# Reading a Nanobody Interface on an Aminoacyl-tRNA Hydrolase

The surface to be covered combines an acidic, partly greasy loop with a neighboring strand rich in aromatic and polar side chains, edged by two helices. It belongs to the aminoacyl-tRNA hydrolase of the ant *Trachymyrmex septentrionalis*, and the binder is a nanobody. Every structure and every outcome here is computed; none has been measured in a laboratory.

Target sequence: MYSKRKKKFRMIKKRVALDEYVFYSILNTDIPMELGVAASMITRGILCLYNKLVIDRIKNPYIVQWHSGEHIIVLRGYNHKHLKYLKNETKFVALGTHATYHRWYHNRIMLVLSVFGRKEEIENVFDRLSYLR

Starting binder sequence: QVQLQESGGGLVQAGGSLRLSCAASGTRVSASLMGWYRQAPGKEREFVATIFKSGSTEYADSVKGRFTISRDNAKNTVYLQMNSLKPEDTAVYYCAVLEFRYTPDTYWGQGTQVTVSS

Predicted starting complex, target first:
């Protein structure tokens, strides 16, 4: 049996020339956002995550590869708890994640989850989600 | 224009129950993020309960198992059922709606006083 680390290392070597890297944006559809607000929150989340990855010397080469197609996939999340669950599920398979919150008083609500990584490794976490149409 | 009117507050002995109501106009409770908050004298306003567009709910730890938020879409009204009341629940209770139309904004009711005597 291959360890997860050994399998990931071998897959990275195989993928460098041919693999697709992608941003996912998962919108909390349980929050009644007008289109412009939702677009703004999605954009902020992607920009925050991108900036973190661009300055990361280990992860920057994957962003360089991502520029060949610049693919961003926007999906529907069910609610705040669902987005928290998805963040935990992507933590060990994604190259980076970022959660965009709205905060008030002693509370916060996740509005958007942004995820970057190899499409084949992270798409299965999202295979039951619908596209934002 | 969004308007919220709370009712159902009053004086009750510890261990008792009250049901608060929040009649809304200018927004549909079925399509809104509605909540209850409370403020005791000298303290900051704190979260109590929220009901999301889907109907899912969240509660502050201090009220879980004792308080229930619900809504009646036909009456455009949100409720807070408060059971097993304690003196520490004494506060002005506010209904709120959080809207995400142009910018995030919160609309508050005038509040209803709940006083729990020991």
């Amino acid at each position: 049996m291959y360890s997860k680390r050994k399998k990931k290392f071998r897959m990275i070597k195989k993928r460098v020339a041919l693999d697709e890297y992608v941003f996912y944006s998962i919108l909390n559809t349980d929050i009644p956002m007008e289109l412009g607000v939702a677009a703004s929150m999605i954009t902020r989340g992607i920009l925050c995550l991108y900036n973190k990855l661009v300055i990361d010397r280990i992860k920057n080469p994957y962003i360089v590869q991502w520029h060949s197609g610049e693919h961003i996939i926007v999906l529907r999340g069910y609610n705040h708890k669902h987005l928290k669950y998805l963040k935990n599920e992507t933590k060990f398979v994604a190259l980076g994640t970022h959660a965009t919150y709205h905060r008030w008083y002693h509370n916060r609500i996740m509005l958007v989850l942004s995820v970057f990584g190899r499409k084949e490794e992270i798409e299965n976490v999202f295979d039951r989600l619908s596209y934002l149409r | 224009q969004v308007q919220l009117q709370e009712s159902g507050g009053g004086l009750v002995q510890a261990g008792g129950s009250l049901r608060l109501s929040c009649a809304a106009s200018g927004t549909r409770v079925s399509a809104s993020l509605m909540g209850w908050y409370r403020q005791a004298p000298g303290k900051e306003r704190e979260f109590v309960a929220t009901i999301f567009k889907s109907g899912s709910t969240e509660y502050a730890d201090s009220v879980k198992g004792r308080f229930t938020i619900s809504r009646d879409n036909a009456k455009n009204t949100v409720y807070l059922q408060m059971n097993s009341l304690k003196p520490e629940d004494t506060a002005v209770y506010y209904c709120a709606v959080l809207e995400f139309r142009y910018t995030p904004d919160t609309y508050w009711g005038q509040g209803t006083q709940v006083t729990v005597s020991s």

Residues are numbered sequentially along each chain, not by an antibody scheme. On the target, the loop runs from Thr29 to Glu34, the strand residues include His102, Trp104 and Ile109, and the helices contribute Val37, Met41, His80 and Lys81. In the starting model, binder Phe100 (CDR3) sits among target Ile31, Met33, Val37, His102 and Leu111, while the binder's CDR2 lines up along target Asp30. Each trial is compared with the running best, which is at first the starting design.

## 1. Trial 1: K53R

Binder Lys53, in CDR2, lies against target Asp30. Its side chain hydrogen-bonds to the backbone of Thr29, and its own backbone hydrogen-bonds to Asp30.

The predicted effect of K53R on binding is neutral, so Lys53 stays. Arg53 keeps both hydrogen bonds and also touches target Pro32, while binder Arg101 loses its contact with target Glu34. Both side chains are positively charged beside an acidic residue, which probably explains the similar result.

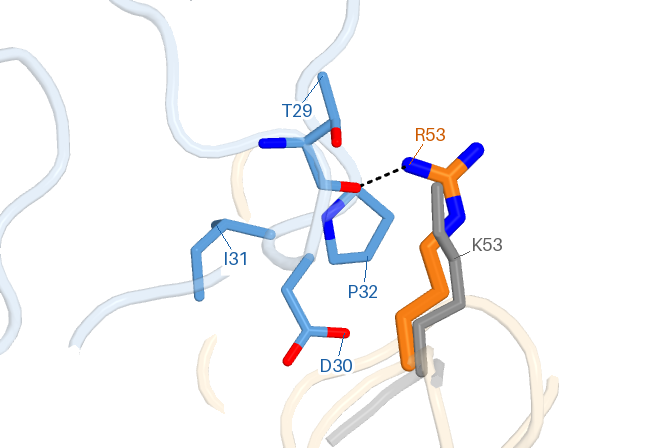
K53R in close-up, with the old side chain in gray, the new one in orange and target residues Thr29, Asp30, Ile31 and Pro32 in blue. Dashes in these pictures mark polar contacts in a single prediction; the text follows the consensus of the predictions, so the two can differ.

## 2. Trial 2: S56P

Binder Ser56, in CDR2, hydrogen-bonds to target Asp30.

According to the prediction, the S56P variant binds the target worse than the running best, and Ser56 is kept. The model does not settle on a placement for the variant, so no new contacts can be read. Proline has no hydroxyl to replace serine's, and a lost hydrogen bond to Asp30 is a plausible reason.

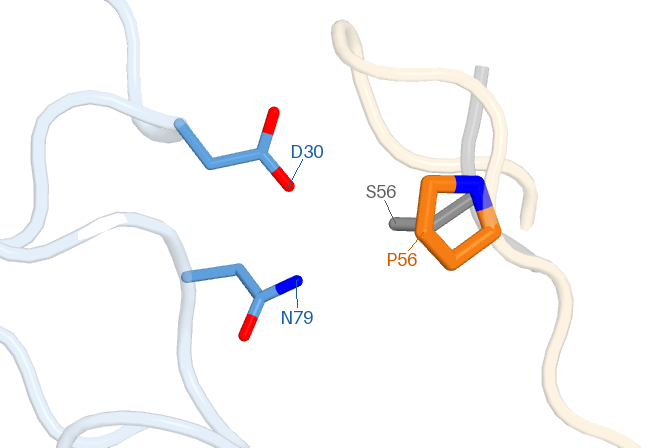
S56P in close-up, with target residues Asp30 and Asn79.

## 3. Trial 3: Y102L

Binder Tyr102, in CDR3, only grazes target Val37.

Given Y102L, the model would expect binding that is unaltered, and the running best does not change. Leu102 grazes Val37 just as lightly, though binder Thr106 loses its contact with target Trp104. A side chain that contributes so little can probably be exchanged at little cost.

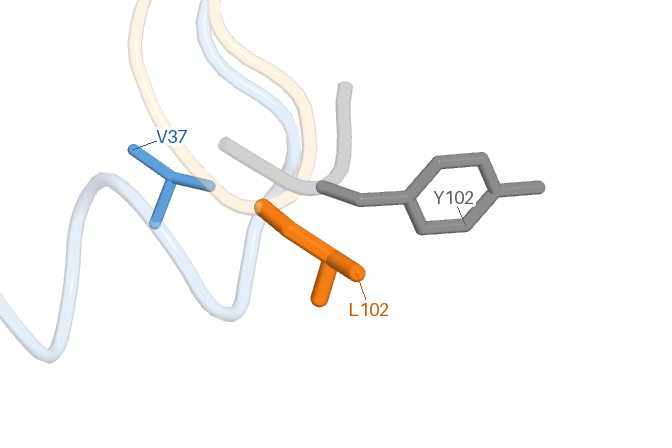
Y102L in close-up, with target residue Val37.

## 4. Trial 4: F52R, S54N and E58T

All three mutations are in CDR2. Binder Phe52 rests on target Asp30, Ile31 and Ile109; Ser54 hydrogen-bonds to Asp30 through both backbone and side chain; Glu58 lies against target Lys81.

The predicted effect of F52R, S54N and E58T together on binding is detrimental, and none is carried forward. The variant has no reliably modelled pose, so its contacts cannot explain the result. Loss of the hydrophobic Phe52 and of the negative charge facing Lys81 may both matter, but the trial cannot separate them.

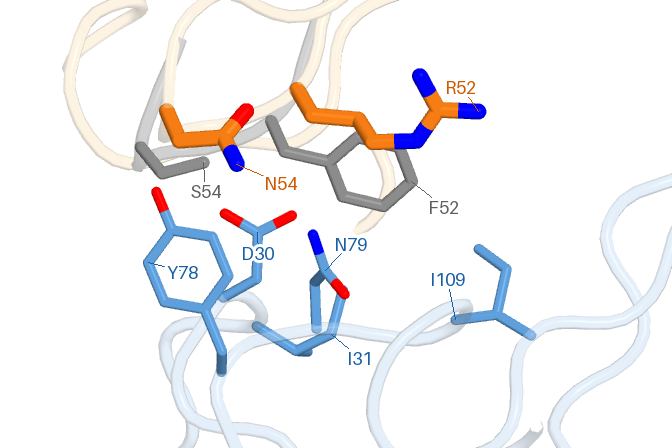
F52R and S54N in close-up, with target residues Asp30, Ile31, Tyr78, Asn79 and Ile109.

## 5. Trial 5: S32L, S54G and F100I

Binder Ser32, in CDR1, brushes target Pro32. Ser54 makes its two kinds of hydrogen bond to target Asp30. Phe100 fills the hydrophobic site described above and pairs, backbone to backbone, with target Glu34.

According to the prediction, the variant with S32L, S54G and F100I binds the target worse than the running best, which stands. Again the model gives no dependable placement. Glycine has no side chain to hydrogen-bond with Asp30, and isoleucine is smaller than phenylalanine and not aromatic; either change could contribute.

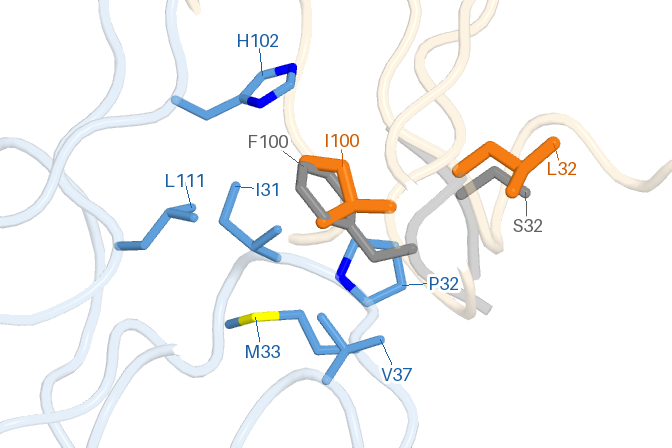
F100I and S32L in close-up, with target residues Ile31, Pro32, Met33, Val37, His102 and Leu111.

## 6. Trial 6: F52I, S54W and E58L

The same three CDR2 positions change, from the same starting contacts: Phe52 on target Asp30, Ile31 and Ile109, Ser54 bonded to Asp30, and Glu58 against Lys81.

Given F52I, S54W and E58L, the model would expect binding that is diminished, and all three are dropped. No trustworthy pose emerges. Position 52 stays hydrophobic this time, so that property alone does not rescue the set. The lost small polar group at 54 and lost charge at 58 are possible causes, still not separable.

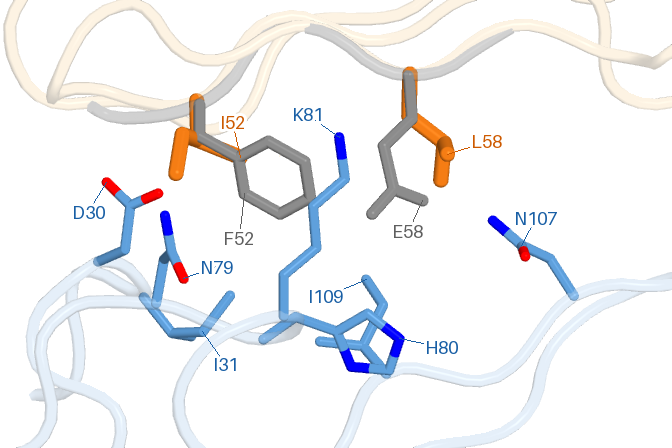
F52I and E58L, with the variant laid onto the earlier design's pose, and target residues Asp30, Ile31, Asn79, His80, Lys81, Asn107 and Ile109.

## 7. Trial 7: L33I

Binder Leu33, in CDR1, makes only slight contact with target Ile31, Pro32 and Ile109.

The predicted effect of L33I on binding is favorable, and Ile33 enters the running best. It rests more firmly on target Ile31 and Pro32 and reaches Trp104. The two side chains are equally hydrophobic, so the gain probably comes from a shape that fits better in this context.

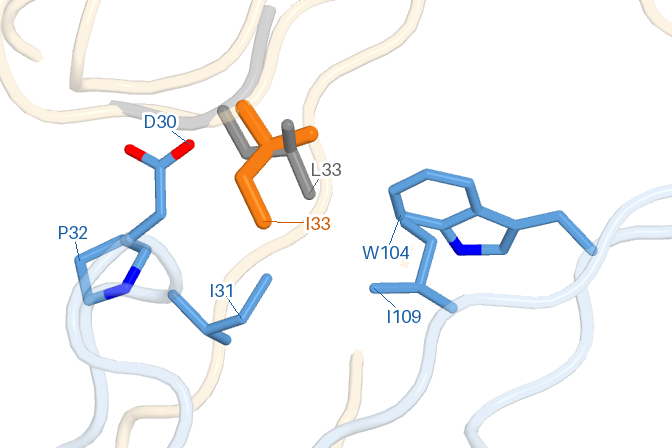
L33I in close-up, with target residues Asp30, Ile31, Pro32, Trp104 and Ile109.

## 8. Trial 8: S30G, I33L and L98A

Binder Ser30, in CDR1, has no steady contact with the target. Ile33 touches target Ile31, Pro32 and Trp104. Leu98, in CDR3, lies on target His102 and Trp104. I33L restores the original leucine.

According to the prediction, the variant with S30G, I33L and L98A binds the target better than the running best, and all three are carried forward. Leu33 keeps Ile31 and Trp104, and Ala98 still touches His102 and Trp104. Elsewhere, binder Phe52 gains target His80, Lys53 gains Pro32, and Glu58 forms a salt bridge with Lys81. Lys53 loses its hydrogen bonds to Thr29 and Asp30, and Pro104 loses His102. The smaller Ala98 may let the loops resettle, but the credit cannot be divided.

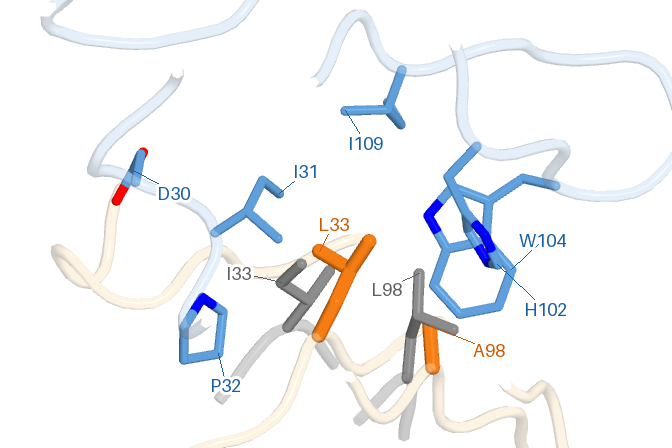
I33L and L98A in close-up, with target residues Asp30, Ile31, Pro32, His102, Trp104 and Ile109.

## 9. Trial 9: E58Y, A96W and F100L

Binder Glu58 now hydrogen-bonds to target His80 as well as bridging to Lys81. Ala96, in CDR3, touches target Trp104. Phe100 occupies its hydrophobic site, now also touching Pro32.

Given E58Y, A96W and F100L, the model would expect binding that is greatly diminished, and the running best is unchanged. The pose is too uncertain to interpret. Tyrosine cannot keep the salt bridge, tryptophan is far bulkier than alanine, and leucine is not aromatic; any of these may contribute to the large predicted loss.

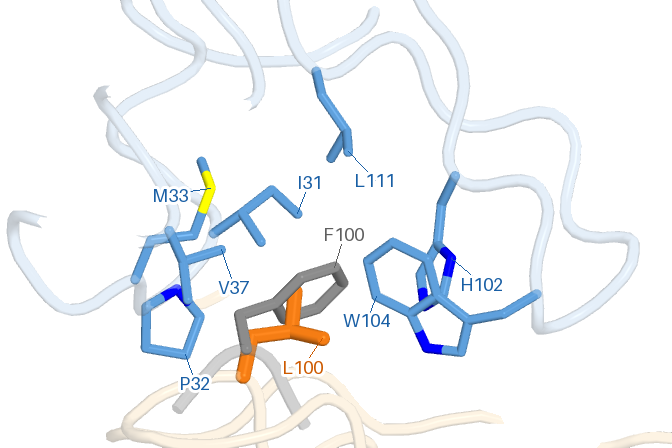
F100L in close-up, with target residues Ile31, Pro32, Met33, Val37, His102, Trp104 and Leu111.

## 10. Trial 10: A31Y, S32K and L33V

All three mutations are in CDR1. Binder Ala31 and Ser32 graze target Pro32, while Leu33 rests on target Ile31 and Trp104.

The predicted effect of A31Y, S32K and L33V together on binding is detrimental, and none is kept. Tyr31 and Lys32 still only graze Pro32, and Val33 keeps Trp104 but loses Ile31. Binder Pro104 regains His102, yet Lys53 loses Pro32 and Glu58 loses its salt bridge with Lys81. Valine's smaller side chain may account for the lost Ile31 contact.

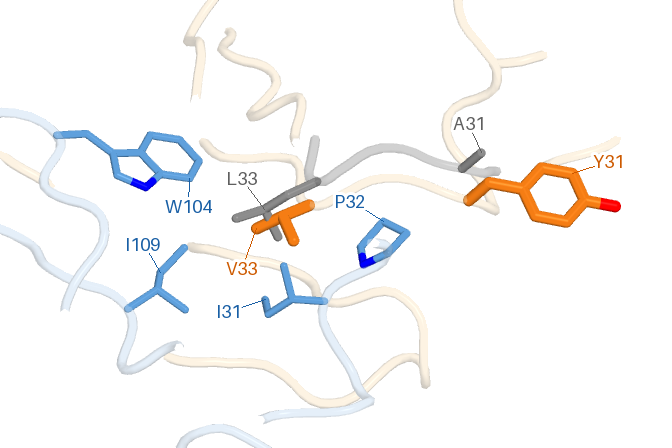
L33V and A31Y in close-up, with target residues Ile31, Pro32, Trp104 and Ile109.

## 11. Trial 11: S32W

Binder Ser32 grazes target Pro32.

According to the prediction, the S32W variant binds the target worse than the running best, so serine remains. Trp32 does rest squarely on Pro32, but binder Lys53 loses its contact with target Asp30 and Phe100 loses Pro32. The bulky ring perhaps gains its own contact at its neighbors' expense.

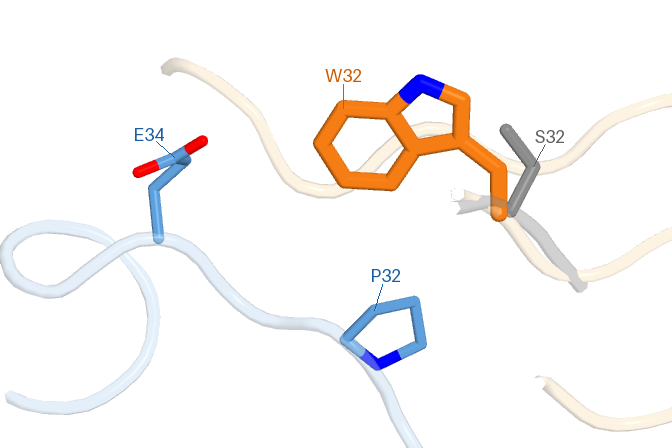
S32W in close-up, with target residues Pro32 and Glu34.

## 12. Trial 12: T106A

Binder Thr106, in CDR3, hydrogen-bonds to target His102 and lies against Trp104.

Given T106A, the model would expect binding that is diminished, and Thr106 stays. Ala106 still touches Trp104 but has no hydrogen bond to His102. Binder Tyr37 also loses its hydrogen bond to the backbone of Trp104, while Lys53 regains one to the backbone of Thr29. The missing polar group at 106 is the likely reason.

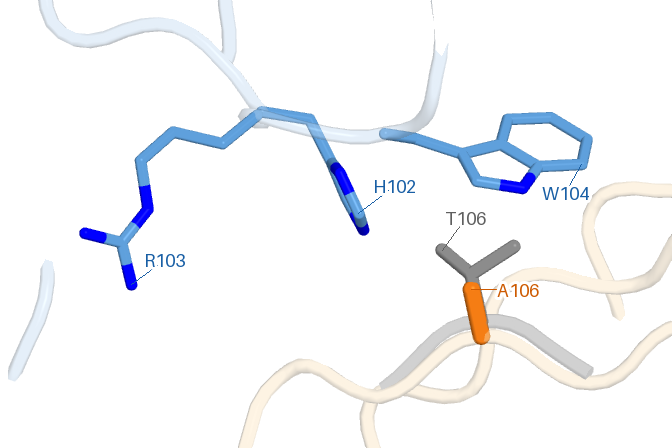
T106A in close-up, with target residues His102, Arg103 and Trp104.

## 13. Trial 13: T106D

The position is the same, with binder Thr106 bonded to target His102 and resting on Trp104.

The predicted effect of T106D on binding is favorable, and Asp106 joins the running best. It hydrogen-bonds to both His102 and Trp104 and keeps its contact with the Trp104 surface. The added polar contact is a likely source of the gain.

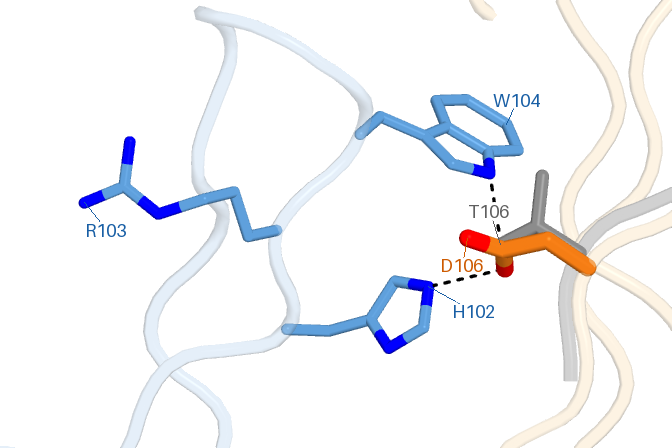
T106D in close-up, with target residues His102, Arg103 and Trp104.

## 14. Trial 14: L33F

Binder Leu33 rests on target Ile31 and Trp104.

According to the prediction, the L33F variant binds the target worse than the running best, and leucine is retained. Phe33 actually touches more, adding His102 and Ile109, while binder Tyr37 and Arg45 gain contacts with target Tyr105. The contacts do not explain the loss; a strained fit for the larger ring is only a possibility.

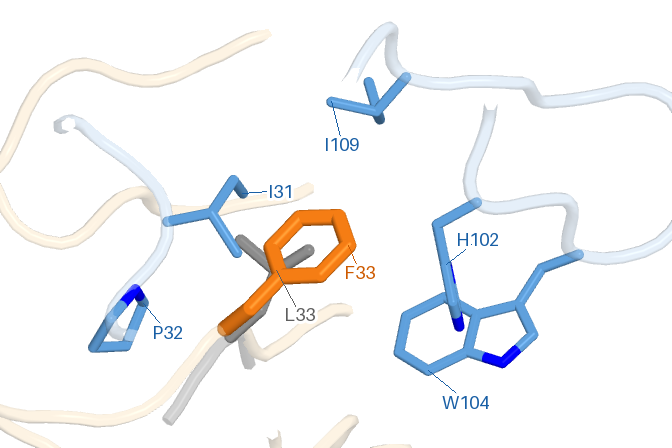
L33F in close-up, with target residues Ile31, Pro32, His102, Trp104 and Ile109.

## 15. Trial 15: K53I

Binder Lys53 lies on target Asp30 and Pro32, with a backbone-to-backbone hydrogen bond to Asp30.

Given K53I, the model would expect binding that is diminished, and Lys53 stays. Ile53 still touches Asp30 and Pro32, but the backbone hydrogen bond is gone. Isoleucine also lacks the positive charge that suits acidic Asp30, a likely part of the cost.

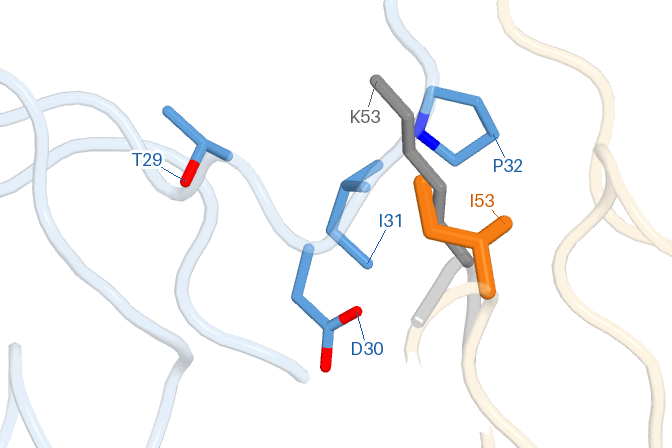
K53I in close-up, with target residues Thr29, Asp30, Ile31 and Pro32.

## The overall best design

The best design is the one reached with T106D. It differs from the start by S30G, L98A and T106D, since position 33 has returned to leucine, and it is predicted to bind far better than the starting design.

Final binder sequence: QVQLQESGGGLVQAGGSLRLSCAASGTRVGASLMGWYRQAPGKEREFVATIFKSGSTEYADSVKGRFTISRDNAKNTVYLQMNSLKPEDTAVYYCAVAEFRYTPDDYWGQGTQVTVSS

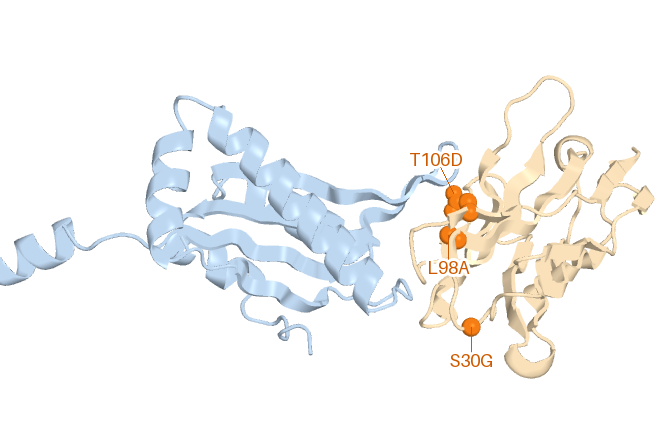
The whole final complex, with the target in pale blue, the binder in pale orange and the side chains that differ from the start as orange spheres.

## What this target wants from a binder

The predictions favor a polar CDR3 side chain at binder position 106, facing target His102 and Trp104. This is the clearest lesson, because single mutations test it: aspartate ranks above threonine, and threonine above alanine.

Along target Asp30, they favor a positive charge at position 53, where arginine matches lysine but isoleucine does not, and serine at 56 rather than proline. Serine at 54 and glutamate at 58, facing His80 and Lys81, look worth keeping, although their replacements were tried only in groups. The same doubt applies to the large aromatics Phe52 and Phe100, which cover the hydrophobic patches.

Position 33 wants a mid-sized hydrophobic side chain. Leucine and isoleucine both appear in improved designs, whereas phenylalanine does worse despite touching more. Small residues are accepted at 30 and 98, though their separate value is unknown. Bulk is best avoided at 32, where tryptophan costs more than its new contact returns. More contact, then, is not always better: a new side chain also has to leave its neighbors' contacts intact.